Q: The target is a PIN domain-containing protein from Brevundimonas: MIHLDTQVVAWLYLRKTKNLSDVAKRLLRRSGAPVISPLVVVELEILTELGRINPPSVPDMIAALEDQIGLVQSDASMSAVAQAACRFGWTRDPFDRLIVANAMADGARLITADQMILRHFDQAVW

The starting binder is a nanobody, numbered sequentially along its chain: QVQLVESGGGLVQPGGSLRLSCAASGRGFEKLTMNWVRQPPGKGLEWVSGIYSWDGFQVYADSVEGRFTIIRDNDKKMVYLQMTSLKTEDTAVYYCAKDVLFFLEAEGGLTSEGQGTQVTVSS

Predicted starting complex, target first:
């Protein structure tokens, strides 16, 4: 099972696949349906409100990726994700922390280019 | 299954314009994300532009953004690529294709089942 962070989702939607590492491309090809935390959806909405990305709507963006690569959202309980998030303290960024915790709750690897996450989360890959 | 036929290529001078056409046949065209890809001489396929079926959102490779416009017409089952400010490096065979993200699957890369249409940009 492979999770994606918010940046990777945005790059896939915008077709900026040159930004993906060779490892990320290989994992996306071989692992079946990629998974996102519902917190990725919330972060995409905030980025849209701030003008940092400009999809027509985040629901349509997610639907496009569901169609194109079989993207699905994690069904881990909020309490399980919150409990996983309380088990580490190397980040204070709420989205990074909850997205990592959601991958932990699903027992999943996380595709991310974030160097702090890569340094501290054993299941982070790039 | 959808069949795709490209046309509209030709010889043009740098700075010139062309409009490529992709005629689709078969069912389900309106549900497909459509793309243009190109193969420069002696090189592999590279993605140029796409248009999503769900929201009509247009995406472009950095090398063509601002110069090319992708257009779809579901009623006529057509996809177009309006090219302007053409450069010699735009010389390639151009293909329309469904599903650009399939190149992550590595089994043949992009779908280029049509003959393509040649664009040559030359003085």

All structures and binding outcomes here are computed predictions, not measurements.

For the first round, is D55L in the binder worth making?

A: Probably not; binding is predicted to fall. Binder D55 hydrogen-bonds to target Y13 and rests against P56 and D60. Leucine removes a like-charge pairing with D60 but cannot keep the bond. The variant has no reliable pose, so blaming that bond is an inference.

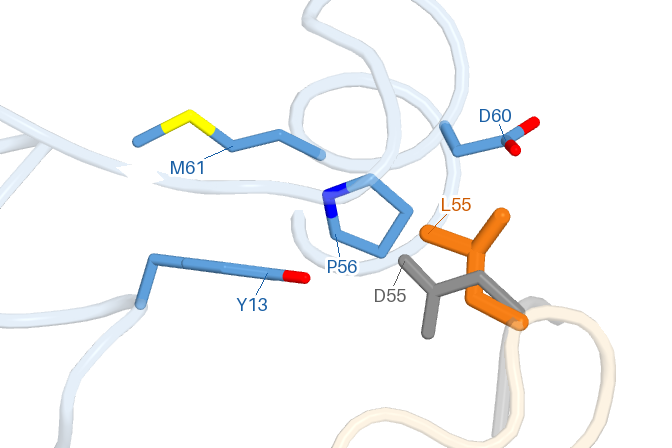
D55L laid onto the earlier pose, with the old side chain gray, the new one orange, and target Y13, P56, D60 and M61 blue. The close-ups each come from a single predicted structure, whose polar contacts are dashed; the text goes by what most predictions agree on, which may be fewer bonds.

Q: What verdict would you give F57L?

A: Unfavourable; predicted binding goes down. The binder's F57 ring lies against target Y13, L14 and P56. Leucine may cover that patch less well, though this complex is too uncertain to interpret.

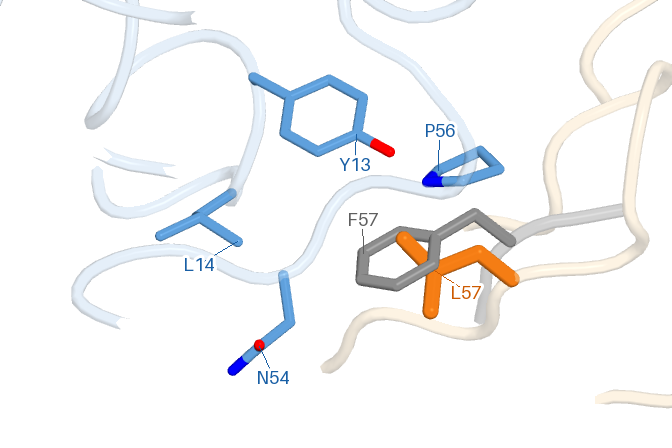
F57L with target Y13, L14, N54 and P56.

Q: Is binding stronger or weaker with W54R?

A: Much stronger, by prediction. Tryptophan lies against A63, A64 and D67 on a target helix. Arginine keeps both alanine contacts and forms a salt bridge with D67, probably suiting that acidic spot better. Binder T33 also gains a hydrogen bond to target Q68. This becomes the best design so far.

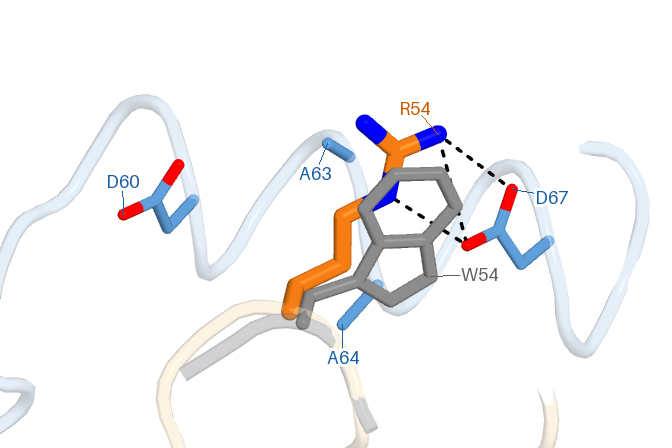
W54R with target D60, A63, A64 and D67.

Q: Would you expect adding R54K/D99R/L104D to destabilise the complex?

A: Yes, it is likely destabilised. Lysine touches target D60 and lacks the D67 salt bridge. Binder R99 bonds to the backbone of D67, but D104 gives up leucine's contacts with target L28 and R29. No single substitution can be blamed.

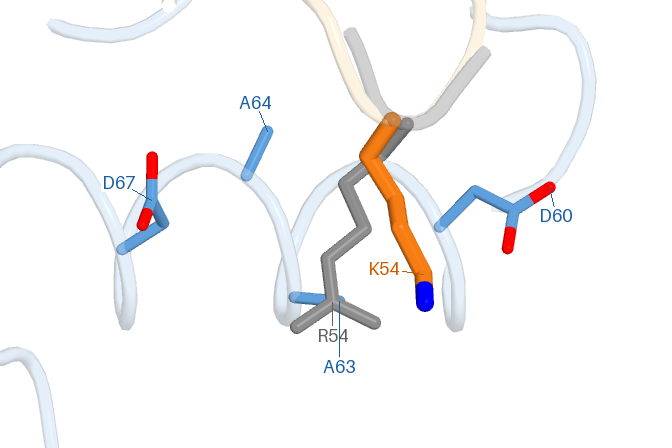
R54K with target D60, A63, A64 and D67.

Q: Is the G56D variant a stronger binder?

A: No, it is predicted to be weaker. Neither residue makes a lasting target contact, so the cause is unclear. It may be indirect: binder L104 loses its contact with target L28 and its backbone bond to R29, while binder F103 picks up L28.

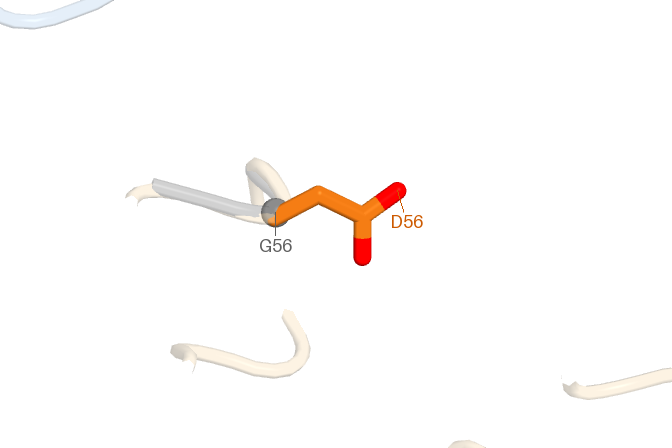
G56D, with no target residue close enough to be drawn.

Q: Is E105L worth making?

A: Probably, yes. A gain in binding is predicted. Glutamate only grazes target R29, whereas leucine settles against L28 and R29 and bonds to R29 through its backbone. A nonpolar side chain plausibly suits L28 and the hydrocarbon stem of R29. Target Q68 also trades binder T33 for D99 and L101. E105L joins W54R in the best design so far.

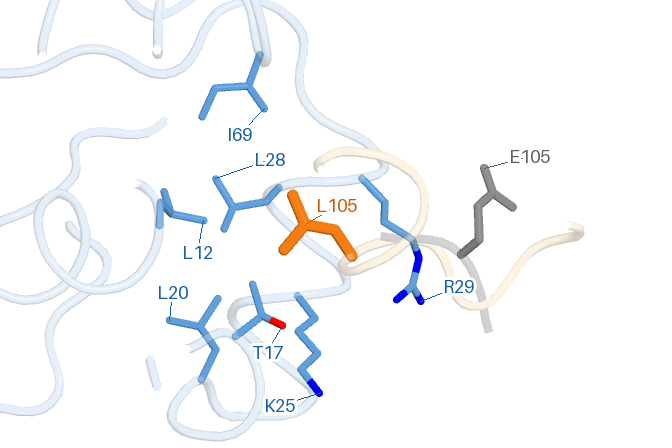
E105L, with the old binder laid onto the new pose, near target T17, K25, L28 and R29.

Q: What is the verdict on F102L?

A: Neutral; predicted binding is flat. Phenylalanine hardly reaches target R29, and leucine meets I69 instead, with no evident benefit. The substitution is not kept in this round.

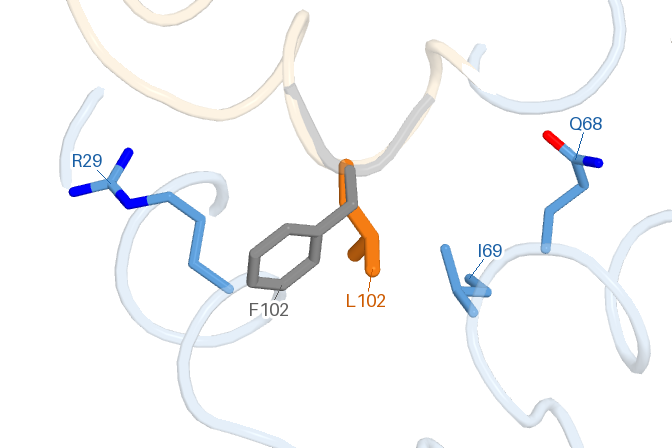
F102L with target R29, Q68 and I69.

Q: Stronger or weaker with R54Y?

A: Weaker, in the prediction. Tyrosine lies against target A63, A64 and D67, much as tryptophan does, and the salt bridge disappears. This suggests that the site rewards arginine's charge more than aromatic bulk.

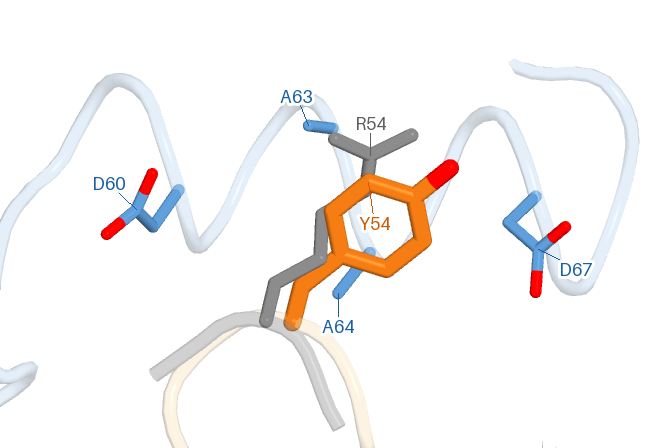
R54Y with target D60, A63, A64 and D67.

Q: Would Y52D destabilise the complex?

A: Yes, a large loss of stability is expected. Binder Y52 fits against target Y13, R15 and A64, with hydrogen bonds to R15 and the Y13 backbone. Aspartate seems too short for this and only brushes A64. Binder D55 loses its own bond to Y13 too.

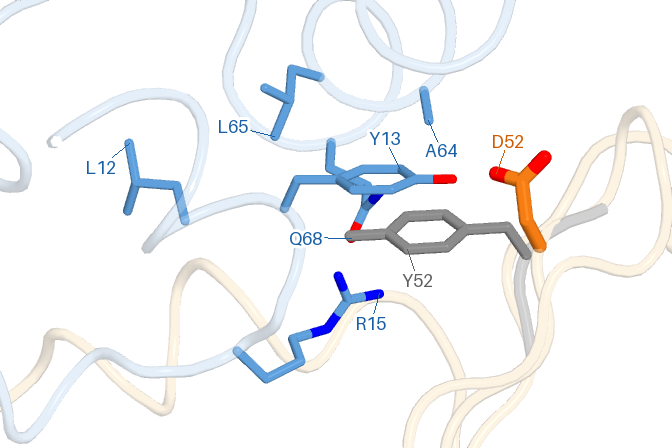
Y52D with target Y13, R15, A64 and Q68.

Q: Does R54G make a stronger binder?

A: No, the modelled binding is weaker. Without a side chain, this position loses the salt bridge to target D67 and the contacts with D60 and A63. Arginine's advantage therefore appears to go beyond simply removing a bulky tryptophan.

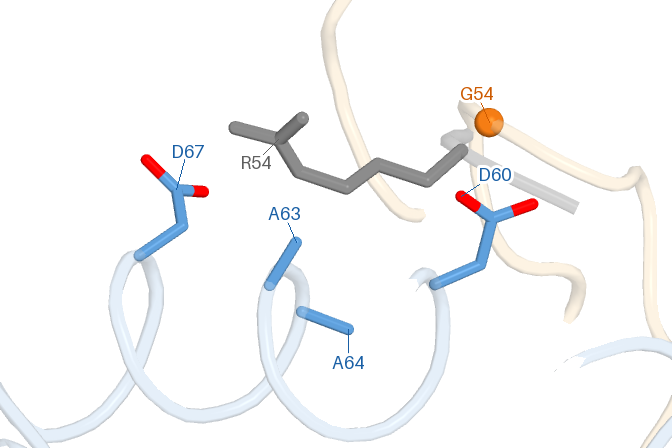
R54G with target D60, A63, A64 and D67.

Q: Is F57W worth a place in the binder?

A: Probably not; binding is predicted to fall sharply. Tryptophan still meets target Y13 and P56 but exchanges L14 for N54. The larger ring may fit the nonpolar patch poorly, though that modest shift does not fully explain so large a drop.

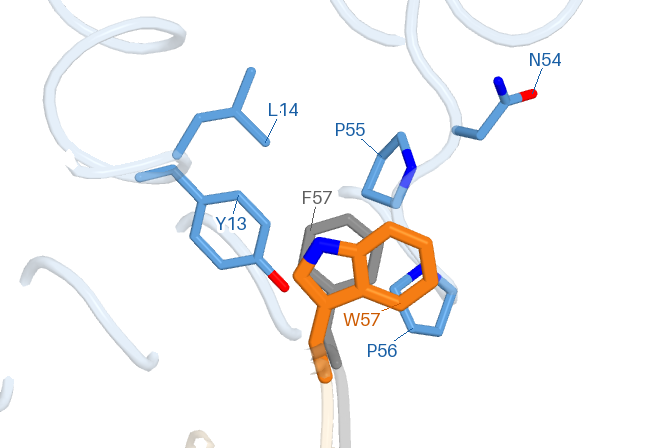
F57W with target Y13, L14, N54, P55 and P56.

Q: How would you judge D55N?

A: Unfavourable; computed binding goes down. Asparagine stays against target P56 and hydrogen-bonds to D60, but the bond to Y13 is gone. Together with D55L, this suggests that aspartate's bond to Y13 outweighs any repulsion from D60.

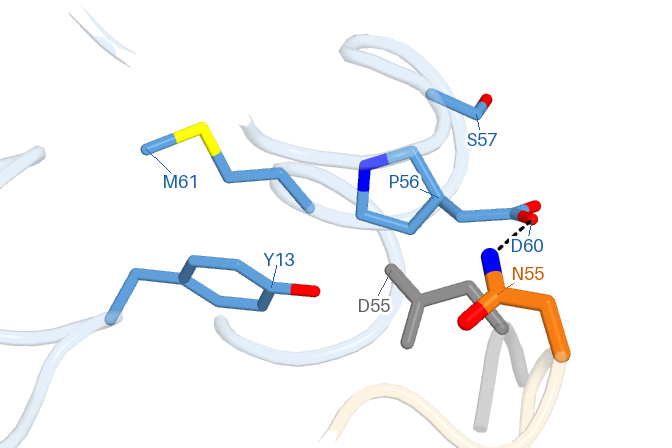
D55N with target Y13, P56 and D60.

Q: Which word fits T33D, stronger or weaker?

A: Neither; the prediction is about equal. Threonine only skims target R15 and Q68 here, while aspartate hydrogen-bonds to Q68. The cost of drawing a charge out of water may offset that bond. The binder keeps T33.

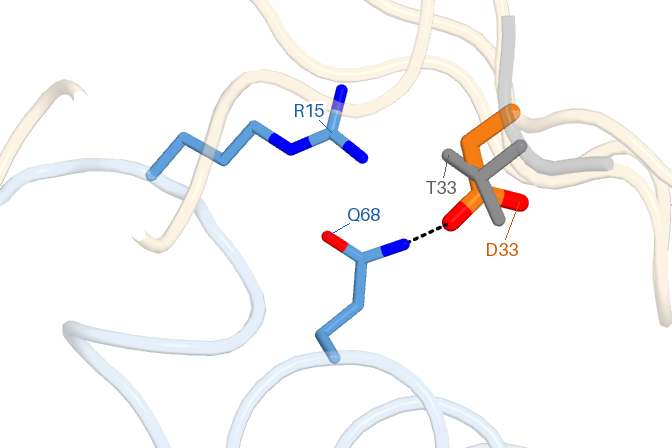
T33D with target R15 and Q68.

Q: Would you expect Y52H/L105D/A106V to destabilise the complex?

A: Yes, it is likely to be greatly destabilised. No dependable pose emerges, so the new contacts are unknown. The variant replaces the tyrosine that bonds to target Y13 and R15, and the leucine that covers L28 and R29, while binder A106 has little contact to lose. The first two are plausible causes, but their effects cannot be separated.

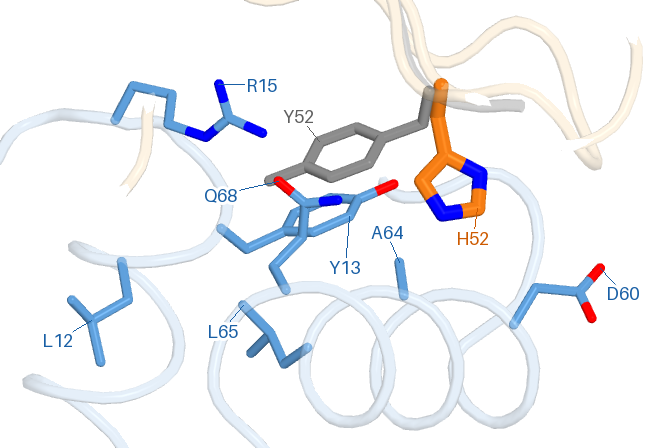
Y52H laid onto the earlier pose, with target Y13, R15, A64 and Q68.

Q: Is the V59T/L101Y/F102L variant a stronger binder?

A: Yes, it is predicted to be stronger. Threonine keeps valine's contacts with target L14 and R15. Binder Y101 retains target I69 but leaves R15 and Q68, and binder L102 has no lasting partner. Target Q68 now touches binder Y52 and bonds to T33 instead of D99, while Y52 loses its bond to target R15.

These shifts offer no clear cause. F102L alone is neutral and the other two are not isolated, so all three share the credit and enter the best design so far.

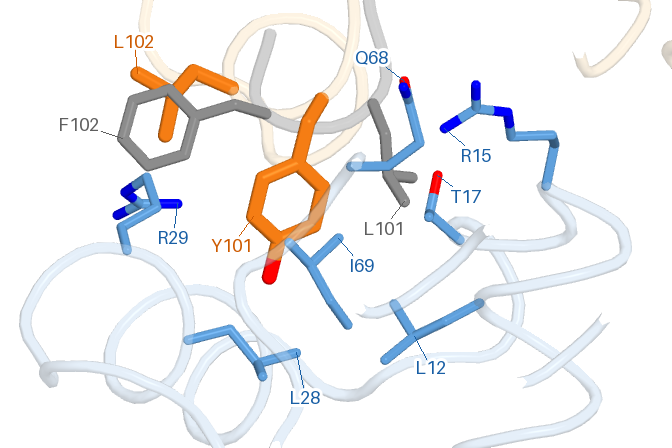
L101Y/F102L with target R15, R29, Q68 and I69.

Q: What verdict does F57L get on this background?

A: Very unfavourable; predicted binding drops steeply. Phenylalanine spans target Y13, L14, P55 and P56, whereas leucine reaches only Y13. Binder R54 and D55 also lose touch with target D60. With leucine and tryptophan both faring worse, the patch seems to favor phenylalanine's size and shape.

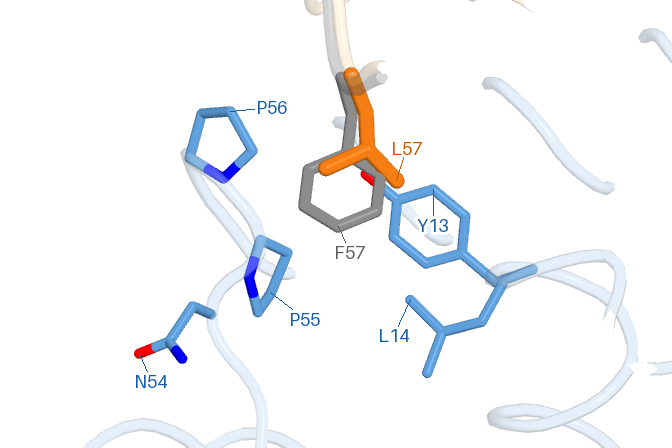
F57L with target Y13, L14, N54, P55 and P56.

Q: Is binding stronger or weaker with Y52F?

A: Far weaker, as modelled. The ring still touches target Y13, R15, A64 and Q68, but without the hydroxyl it cannot bond to the Y13 backbone. Binder R54 also loses contact with target D60 and A64. The hydroxyl probably anchors this region in a way the ring alone cannot.

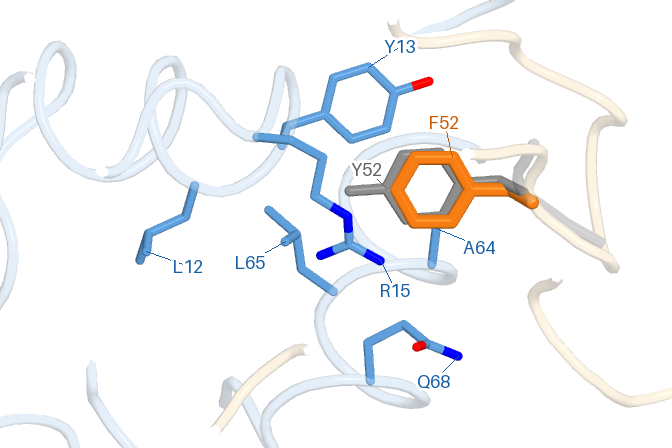
Y52F with target Y13, R15, A64 and Q68.

Q: Which design is best overall?

A: The one carrying W54R/V59T/L101Y/F102L/E105L, which has a confidently modelled interface and is predicted to bind far better than the start: QVQLVESGGGLVQPGGSLRLSCAASGRGFEKLTMNWVRQPPGKGLEWVSGIYSRDGFQTYADSVEGRFTIIRDNDKKMVYLQMTSLKTEDTAVYYCAKDVYLFLLAEGGLTSEGQGTQVTVSS

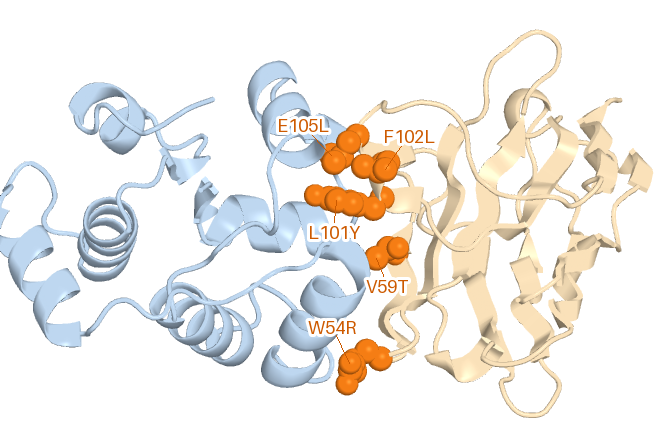
The final complex, with the target pale blue, the binder pale orange and side chains that differ from the start as orange spheres.

Q: What does this target want from a binder?

A: The predictions favor a close fit around target Y13: tyrosine at binder position 52 to bond to its backbone, aspartate at 55 to bond to its side chain, and phenylalanine at 57 to cover it along with L14 and P56. They also favor arginine at 54, paired with target D67, and leucine at 105, against target K25, L28 and R29.

T59, Y101 and L102 in the binder are favored as a group, while positions 33 and 102 tolerate the substitutions tried. The final model also has salt bridges from binder D62 to target K16 and from binder E107 to target R29, though no round tests them.

The predictions argue against removing the hydroxyl at 52, shrinking or enlarging the side chain at 57, neutralising 55, putting aspartate at 56, or replacing arginine at 54 with an aromatic residue or glycine.